User: The target is the BRCT domain of DNA ligase from Methylacidiphilum infernorum: ASSGTLSGKTFVITGTLSEPRESIAQKIISKGGRVSNSLSRKTSYLVVGSDPGSKLQEAKKLGIPLINEQELLEMLHGG

The starting binder is a nanobody: QVQLVESGGGLVQAGDSLRVSCAGSGFSFENHAMGWFRQAPGKEREFVASINILGRTDYADSVRGRFTISRDNAESMMYLQMNSLKPEDTAVYYCAANRRAVRLERDENEYDYWGQGTQVTVSS

A model of the two together, with the target as the first chain:
């Protein structure tokens, strides 16, 4: 398992972010997290950008915690 | 099955300290923001304190400086240390969880999961 402040955490990104998704994903990975294209019960957070699609409702059904882009950046900076 | 279970309530005298606890199970405790609310007889339930996944905290003015919220993610526990208790702190204390993980939310309607409460009674 990778070490880092986000170790063991899996993120799914939905909607449009202010930075490119690949840049955000690399930042998550650099702190030990994982990024997936699909939600599962193992998903730690859904990162919600503007115009989120069906993944927001899916996350609510699965009980997946939510963060927006600014909150994610706070996690990355504070970690 | 999501559960939040409060404990540690009781009867104390004004000026005493008391620590109430909340045990979470059936959900990813460490990935949720958490809060304490309280309800005195005949009053609406009110915000007491919240703590997010980054460890940032917020307190109602009536308890600021006397109460301290904390969490232990490894044990899936949240705590409320209540010092310098007053008769007006008498209430049922509830823990709650919010899926908006970084939010420090005061509105009870924004919380997704709730415990059954623990009674705290402060006598003069």
């Amino acid at each position: 398992a990778s070490s880092g402040t986000l170790s063991g955490k899996t993120f799914v990104i939905t909607g449009t972010l202010s930075e490119p998704r690949e840049s955000i994903a690399q930042k998550i990975i650099s702190k030990g997290g994982r990024v997936s294209n699909s939600l599962s019960r193992k998903t730690s957070y859904l990162v919600v950008g503007s115009d989120p699609g069906s993944k927001l409702q899916e996350a609510k059904k699965l009980g997946i915690p939510l963060i927006n882009e600014q909150e994610l950046l706070e996690m990355l900076h504070g970690g | 099955q999501v559960q939040l279970v409060e404990s540690g309530g009781g009867l104390v005298q004004a000026g005493d300290s008391l620590r109430v606890s909340c045990a979470g199970s059936g959900f990813s405790f460490e990935n949720h923001a958490m809060g304490w609310f309280r309800q005195a007889p005949g009053k609406e339930r009110e915000f007491v304190a919240s703590i997010n996944i980054l460890g940032r905290t917020d307190y109602a003015d009536s308890v600021r400086g006397r109460f301290t919220i904390s969490r232990d993610n490894a044990e899936s526990m949240m705590y409320l240390q209540m010092n310098s208790l007053k008769p007006e702190d008498t209430a049922v204390y509830y823990c709650a969880a919010n899926r908006r993980a970084v939010r420090l939310e005061r509105d009870e309607n924004e919380y997704d999961y709730w415990g059954q409460g623990t009674q705290v009674t402060v006598s003069s």

Where do they meet?

Reply: The site joins the target's strand residues K9 and Y45, its G63 to I67 loop, and helix residues including E71, E74 and M75. Numbering is sequential along each chain, with no antibody scheme. Every structure and outcome here is computed, and none is measured.

User: What does E30Y in the binder's CDR1 do?

Reply: It is predicted to weaken binding greatly. E30 only grazes the target's K9 and Y45, yet with tyrosine no reliable binding mode emerges. Losing a negative charge near K9 or adding a bulky ring may matter, but such light contacts don't explain the drop.

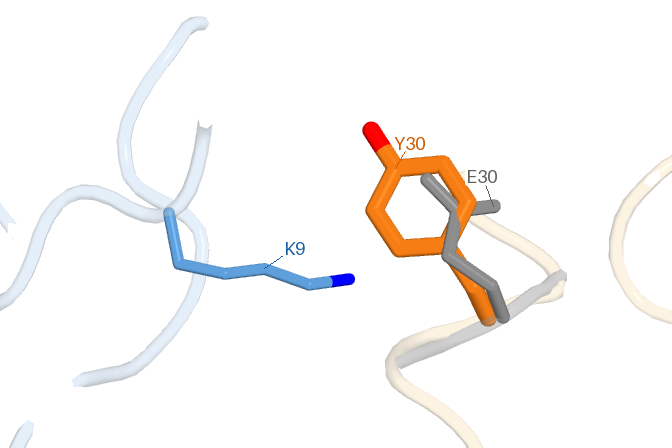
E30Y is laid onto the earlier design's pose, with the old side chain gray, the new one orange and target K9 blue. These views use one predicted model apiece and draw its polar contacts as dashes; some don't hold up in repeat predictions, and the text doesn't count them.

User: What about L54V+R56I+R100M+V102S?

Reply: Predicted affinity decreases sharply. In the current lead, still the starting design, L54 and V102 rest against the target's helix around M75, while R56 and R100 form salt bridges to its E74 and E71. The variant removes both charges, shrinks the nonpolar surface and has no dependable pose. No single mutation can be blamed.

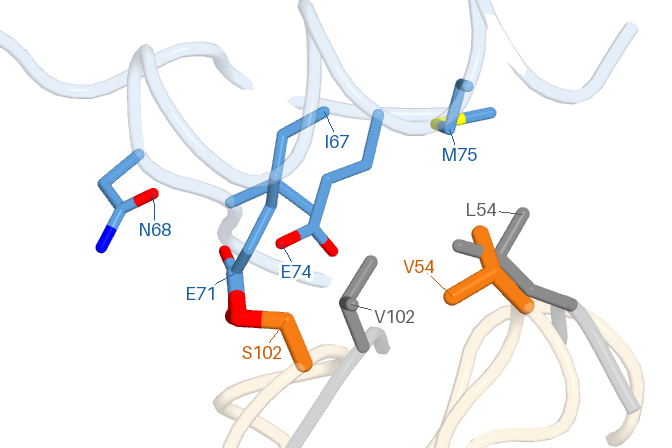
V102S and L54V are shown with target I67, E71, E74 and M75.

User: And S28I+N31E+R99F+A101L?

Reply: This is expected to be a much weaker binder. The current lead's N31 hydrogen-bonds to target K9 and Y45, and S28 skims P65. Its R99 and A101 pair backbone to backbone with target L66, with A101 also against Y45. The variant cannot be placed reliably; leucine may crowd that pairing, or glutamate may upset the hydrogen bonds.

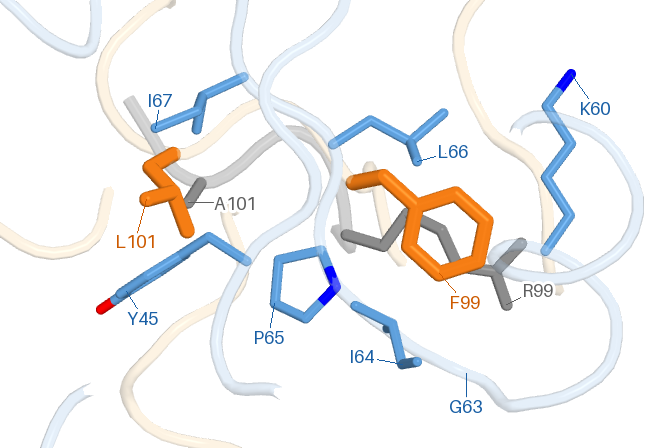
R99F and A101L appear beside target Y45, K60, P65 and L66.

User: How does R100L in CDR3 fare?

Reply: Predicted affinity is about unchanged, so the current lead stays. Arginine lies against target L66 and forms a salt bridge with E71, while leucine keeps only the L66 contact. The bridge apparently adds little, as is common when water competes for the charges.

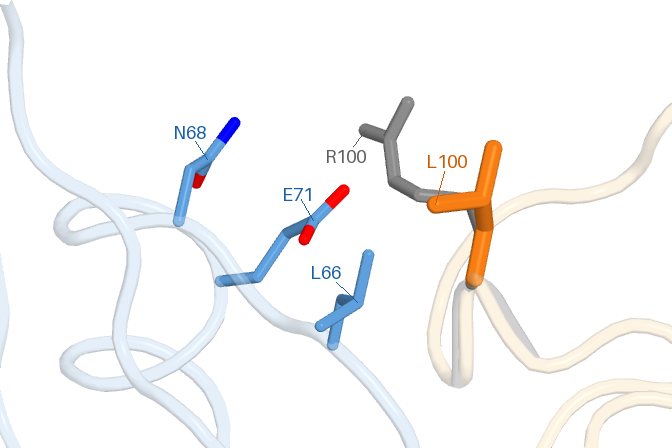
R100L is shown with target L66, N68 and E71.

User: What about its neighbor, A101G?

Reply: It is predicted to destabilize the complex severely. Alanine sits against target Y45 and makes a backbone hydrogen bond with L66, whereas glycine hardly reaches either. The bond from binder N31 to Y45 also shifts to one involving backbone. Alanine's methyl probably fills a small space and restrains the loop, which glycine leaves more flexible.

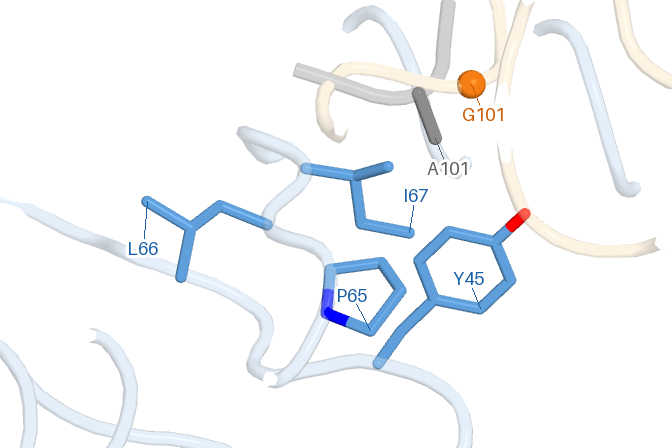
A101G appears with target Y45, P65, L66 and I67.

User: What happens with S28N+R56Y+V102T+R103K?

Reply: Predicted affinity decreases steeply. In the current lead, R56 pairs with target E74 and V102 contacts E71 and M75, while S28 and R103 only brush the target. No convincing pose remains. Losing the R56 charge or putting a hydroxyl at 102 could contribute, but neither is isolated.

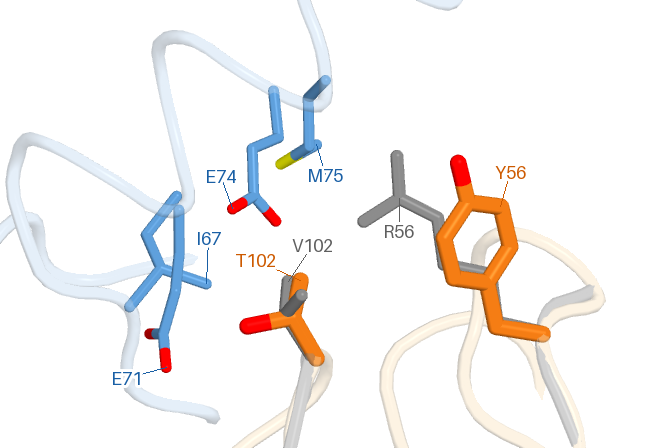
V102T and R56Y are laid onto the earlier pose near target E71, E74 and M75.

User: And S28A+N98S+R100F+E105D?

Reply: The variant is expected to bind about as well, and is not kept. Binder positions 98 and 105 make no lasting target contact before or after, and position 28 loses only a glancing one. F100 keeps the contact with target L66 without the E71 bridge, again suggesting that bridge is dispensable. Binder N31 also slips off target P65.

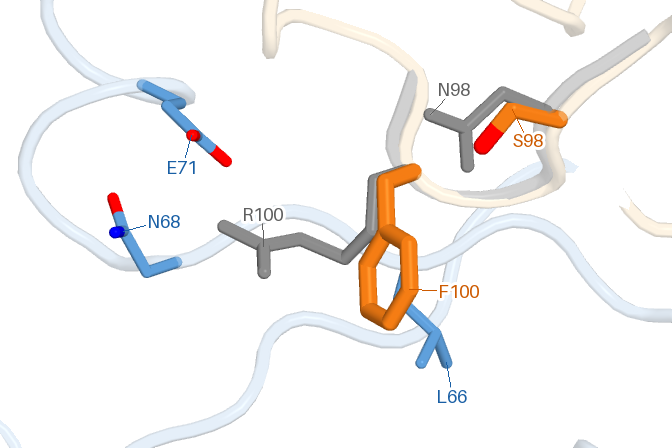
R100F and N98S are shown with target L66, N68 and E71.

User: What does L54S do alone?

Reply: It is predicted to weaken binding greatly. This CDR2 leucine lies across target E74 and M75, and serine holds neither. A short polar group likely cannot replace the nonpolar cover that leucine gives methionine and the carbon stem of glutamate.

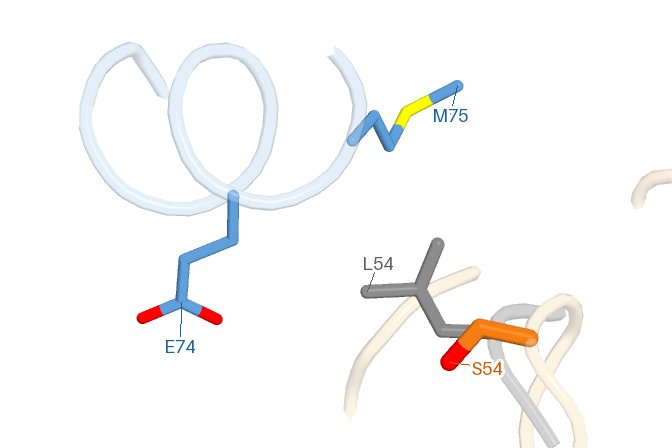
L54S appears beside target E74 and M75.

User: How about H32T+I53W+L54T+Y113F?

Reply: A far weaker binder is expected. The current lead's H32 rests on target P65, I53 on Y45 and M75, and L54 on E74 and M75, while Y113 grazes G63. The variant's placement is uncertain. Losing leucine is a plausible cause, given L54S, and tryptophan may be too large.

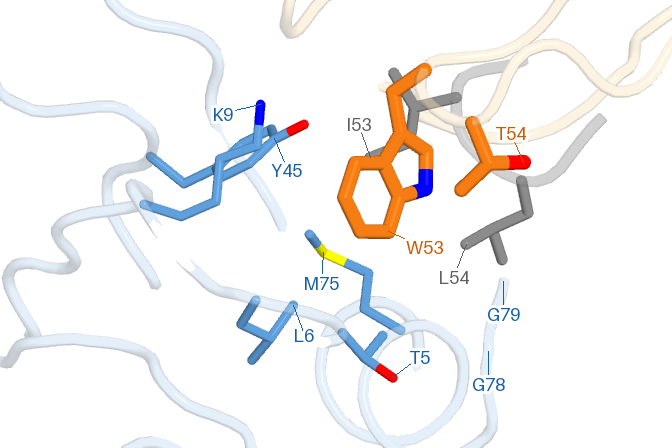
I53W and L54T are shown with target K9, Y45 and M75.

User: And I53V?

Reply: Predicted affinity increases, and this variant becomes the current lead. Isoleucine presses against target Y45 and M75, whereas valine, one carbon smaller, only brushes them. Reduced contact doesn't itself explain a gain; perhaps valine lets CDR2 settle with less strain while staying nonpolar.

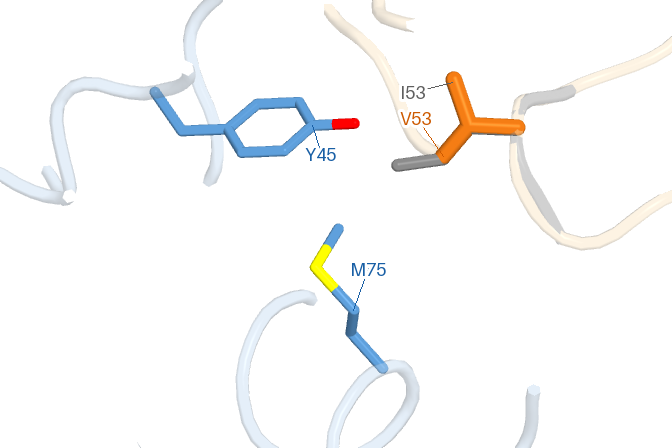
I53V appears with target Y45 and M75.

User: What does R99L do on that background?

Reply: Predicted binding stays about level, so the current lead keeps arginine. R99 contacts target K60 and L66 and hydrogen-bonds to the K60 backbone, while leucine lies on G63 and P65 instead. Both keep the backbone bond to L66, which may be why the swap is tolerated.

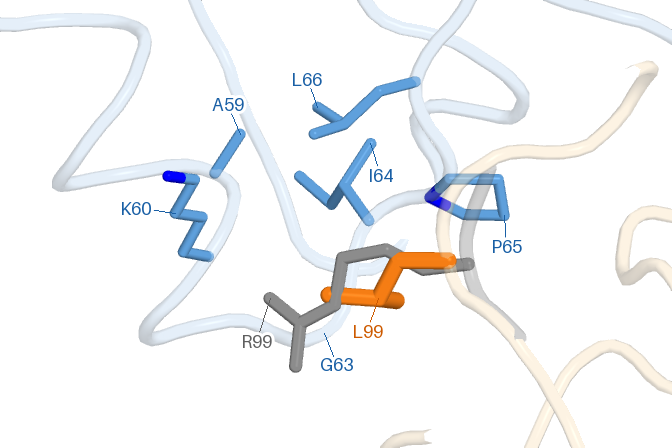
R99L is shown with target K60, G63, P65 and L66.

User: What about N31Y+L54I+R99K+A101S?

Reply: It is predicted to destabilize the complex badly. These binder positions supply hydrogen bonds to target K9 and Y45, cover for M75 and the pairing with L66, and the variant has no trustworthy pose. Tyrosine may not fit where asparagine does, or serine may suit the Y45 ring poorly, but the effects cannot be separated.

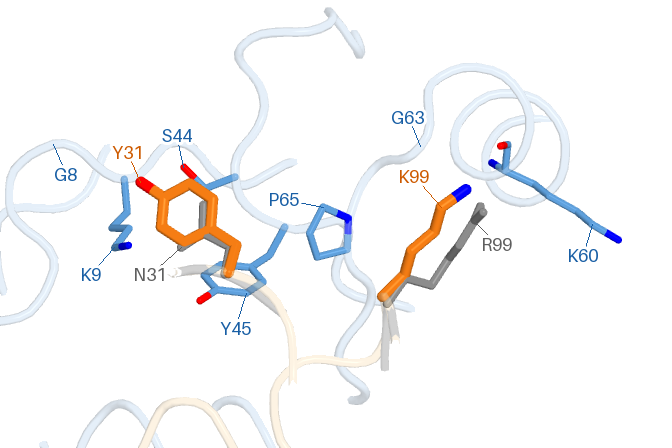
N31Y and R99K are laid onto the earlier pose beside target K9, Y45, K60 and P65.

User: And H32F+N98S+R99L+D112N?

Reply: This is predicted to strengthen binding, and all four mutations join I53V in the current lead. F32 rests on target P65, as histidine does. L99 gives up arginine's hydrogen bond to target K60 but spreads over K60, G63, I64 and P65, keeping the L66 backbone bond. Binder positions 98 and 112 still have no lasting contact, and N31 leaves P65. Phenylalanine and leucine may together make a better nonpolar surface for the proline, but R99L alone is neutral and no one mutation earns the credit.

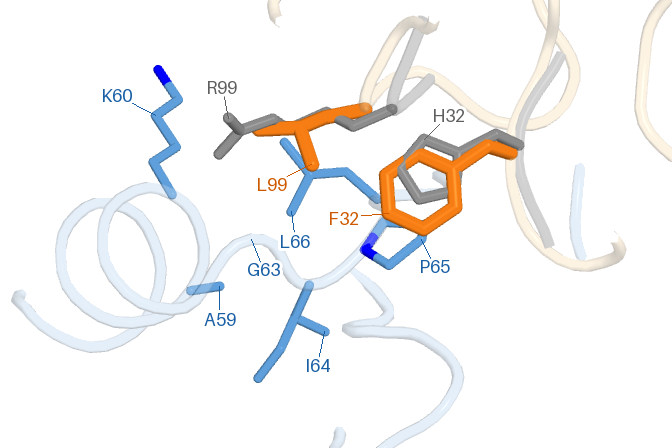
R99L and H32F appear with target K60, G63, I64 and P65.

User: What does F32Y do?

Reply: Predicted affinity holds roughly steady, and F32 stays. Tyrosine keeps the ring on target P65 and adds a hydrogen bond to the G63 backbone, while binder L99 loses target I64. The new bond may merely repay the cost of taking water off the hydroxyl.

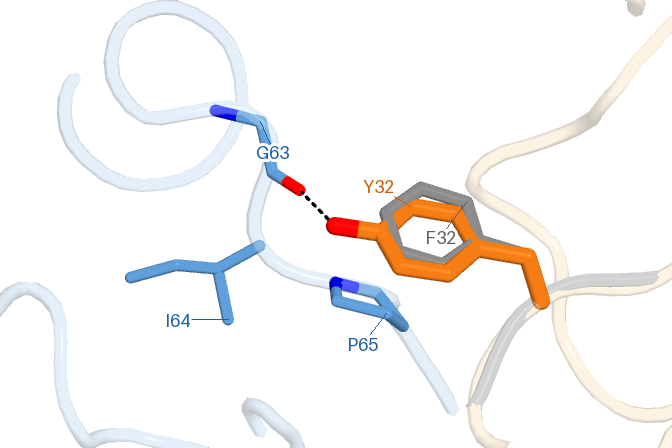
F32Y is shown with target G63, I64 and P65.

User: How does F32L+V53T+R103D+Y113N fare?

Reply: It is expected to be a much weaker binder. L32 still contacts target P65, and T53 still brushes Y45 and M75. However, D103 puts a negative charge near target E71, and N113 loses a light touch on G63. Binder L54 also leaves E74 and M75, and L99 leaves I64, although N31 regains P65. Repulsion and the lost L54 contacts are plausible causes.

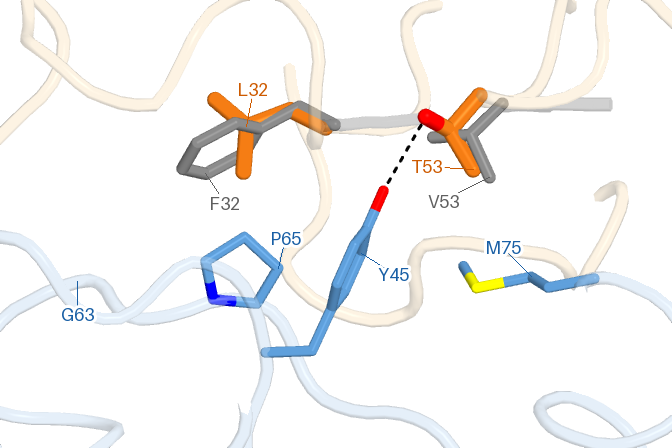
F32L and V53T appear with target Y45, G63, P65 and M75.

User: And V53D?

Reply: Predicted affinity decreases greatly. Where valine skims target Y45 and M75, aspartate hydrogen-bonds to Y45, and binder R103 gains a salt bridge to target E71. Those gains don't explain the outcome. Partly burying a charge beside nonpolar side chains probably costs more than they return.

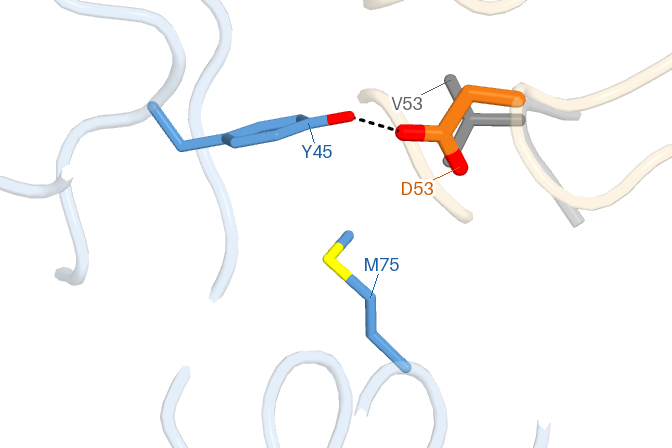
V53D is shown beside target Y45 and M75.

User: What about L54S+A101L+V102N+Y113N?

Reply: This is predicted to weaken binding severely. The current lead's L54, A101 and V102 lie against target M75, Y45 and E71 respectively, with Y113 just reaching G63. The variant finds no reliable pose. L54S is already damaging alone in an earlier background, and crowding at 101 or polarity at 102 may add to it.

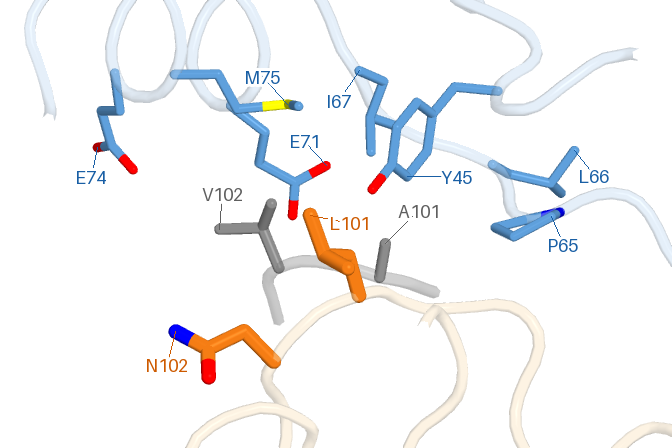
A101L and V102N appear with target Y45, L66, E71 and M75.

User: Which design comes out best overall?

Reply: The one carrying H32F+I53V+N98S+R99L+D112N, which is expected to be a stronger binder than the start and has a confidently predicted interface: QVQLVESGGGLVQAGDSLRVSCAGSGFSFENFAMGWFRQAPGKEREFVASINVLGRTDYADSVRGRFTISRDNAESMMYLQMNSLKPEDTAVYYCAASLRAVRLERDENEYNYWGQGTQVTVSS

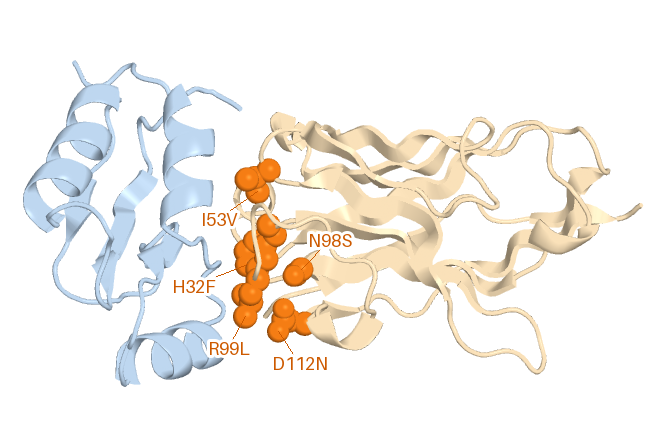
The whole final complex shows the target in pale blue, the binder in pale orange and the side chains that differ from the start as orange spheres.

User: What does this target want from a binder?

Reply: The predictions favor backbone pairing with target L66, surrounded by closely fitted nonpolar side chains. Binder positions 99 and 101 make that pairing, with alanine at 101 against target Y45. Leucine at 99 and an aromatic ring at 32 suit the target loop around P65, though their gain appears only within a combination. Along the target helix, the favored residues are leucine at 54 over E74 and M75, valine beside it at 53, and valine at 102 against E71.

The best design also keeps N31 hydrogen-bonded to target K9 and Y45, and R56 bonded to target E74 and the G79 backbone. Like V102, these are never mutated alone, so their individual worth is uncertain. Binder position 100 tolerates leucine or phenylalanine in place of its charge.

The predictions argue against glycine at 101, serine at 54, aspartate at 53 and tyrosine at 30, and less directly against a negative charge near target E71. They favor preserving the nonpolar fit around target Y45, P65 and M75 over simply adding hydrogen bonds or salt bridges.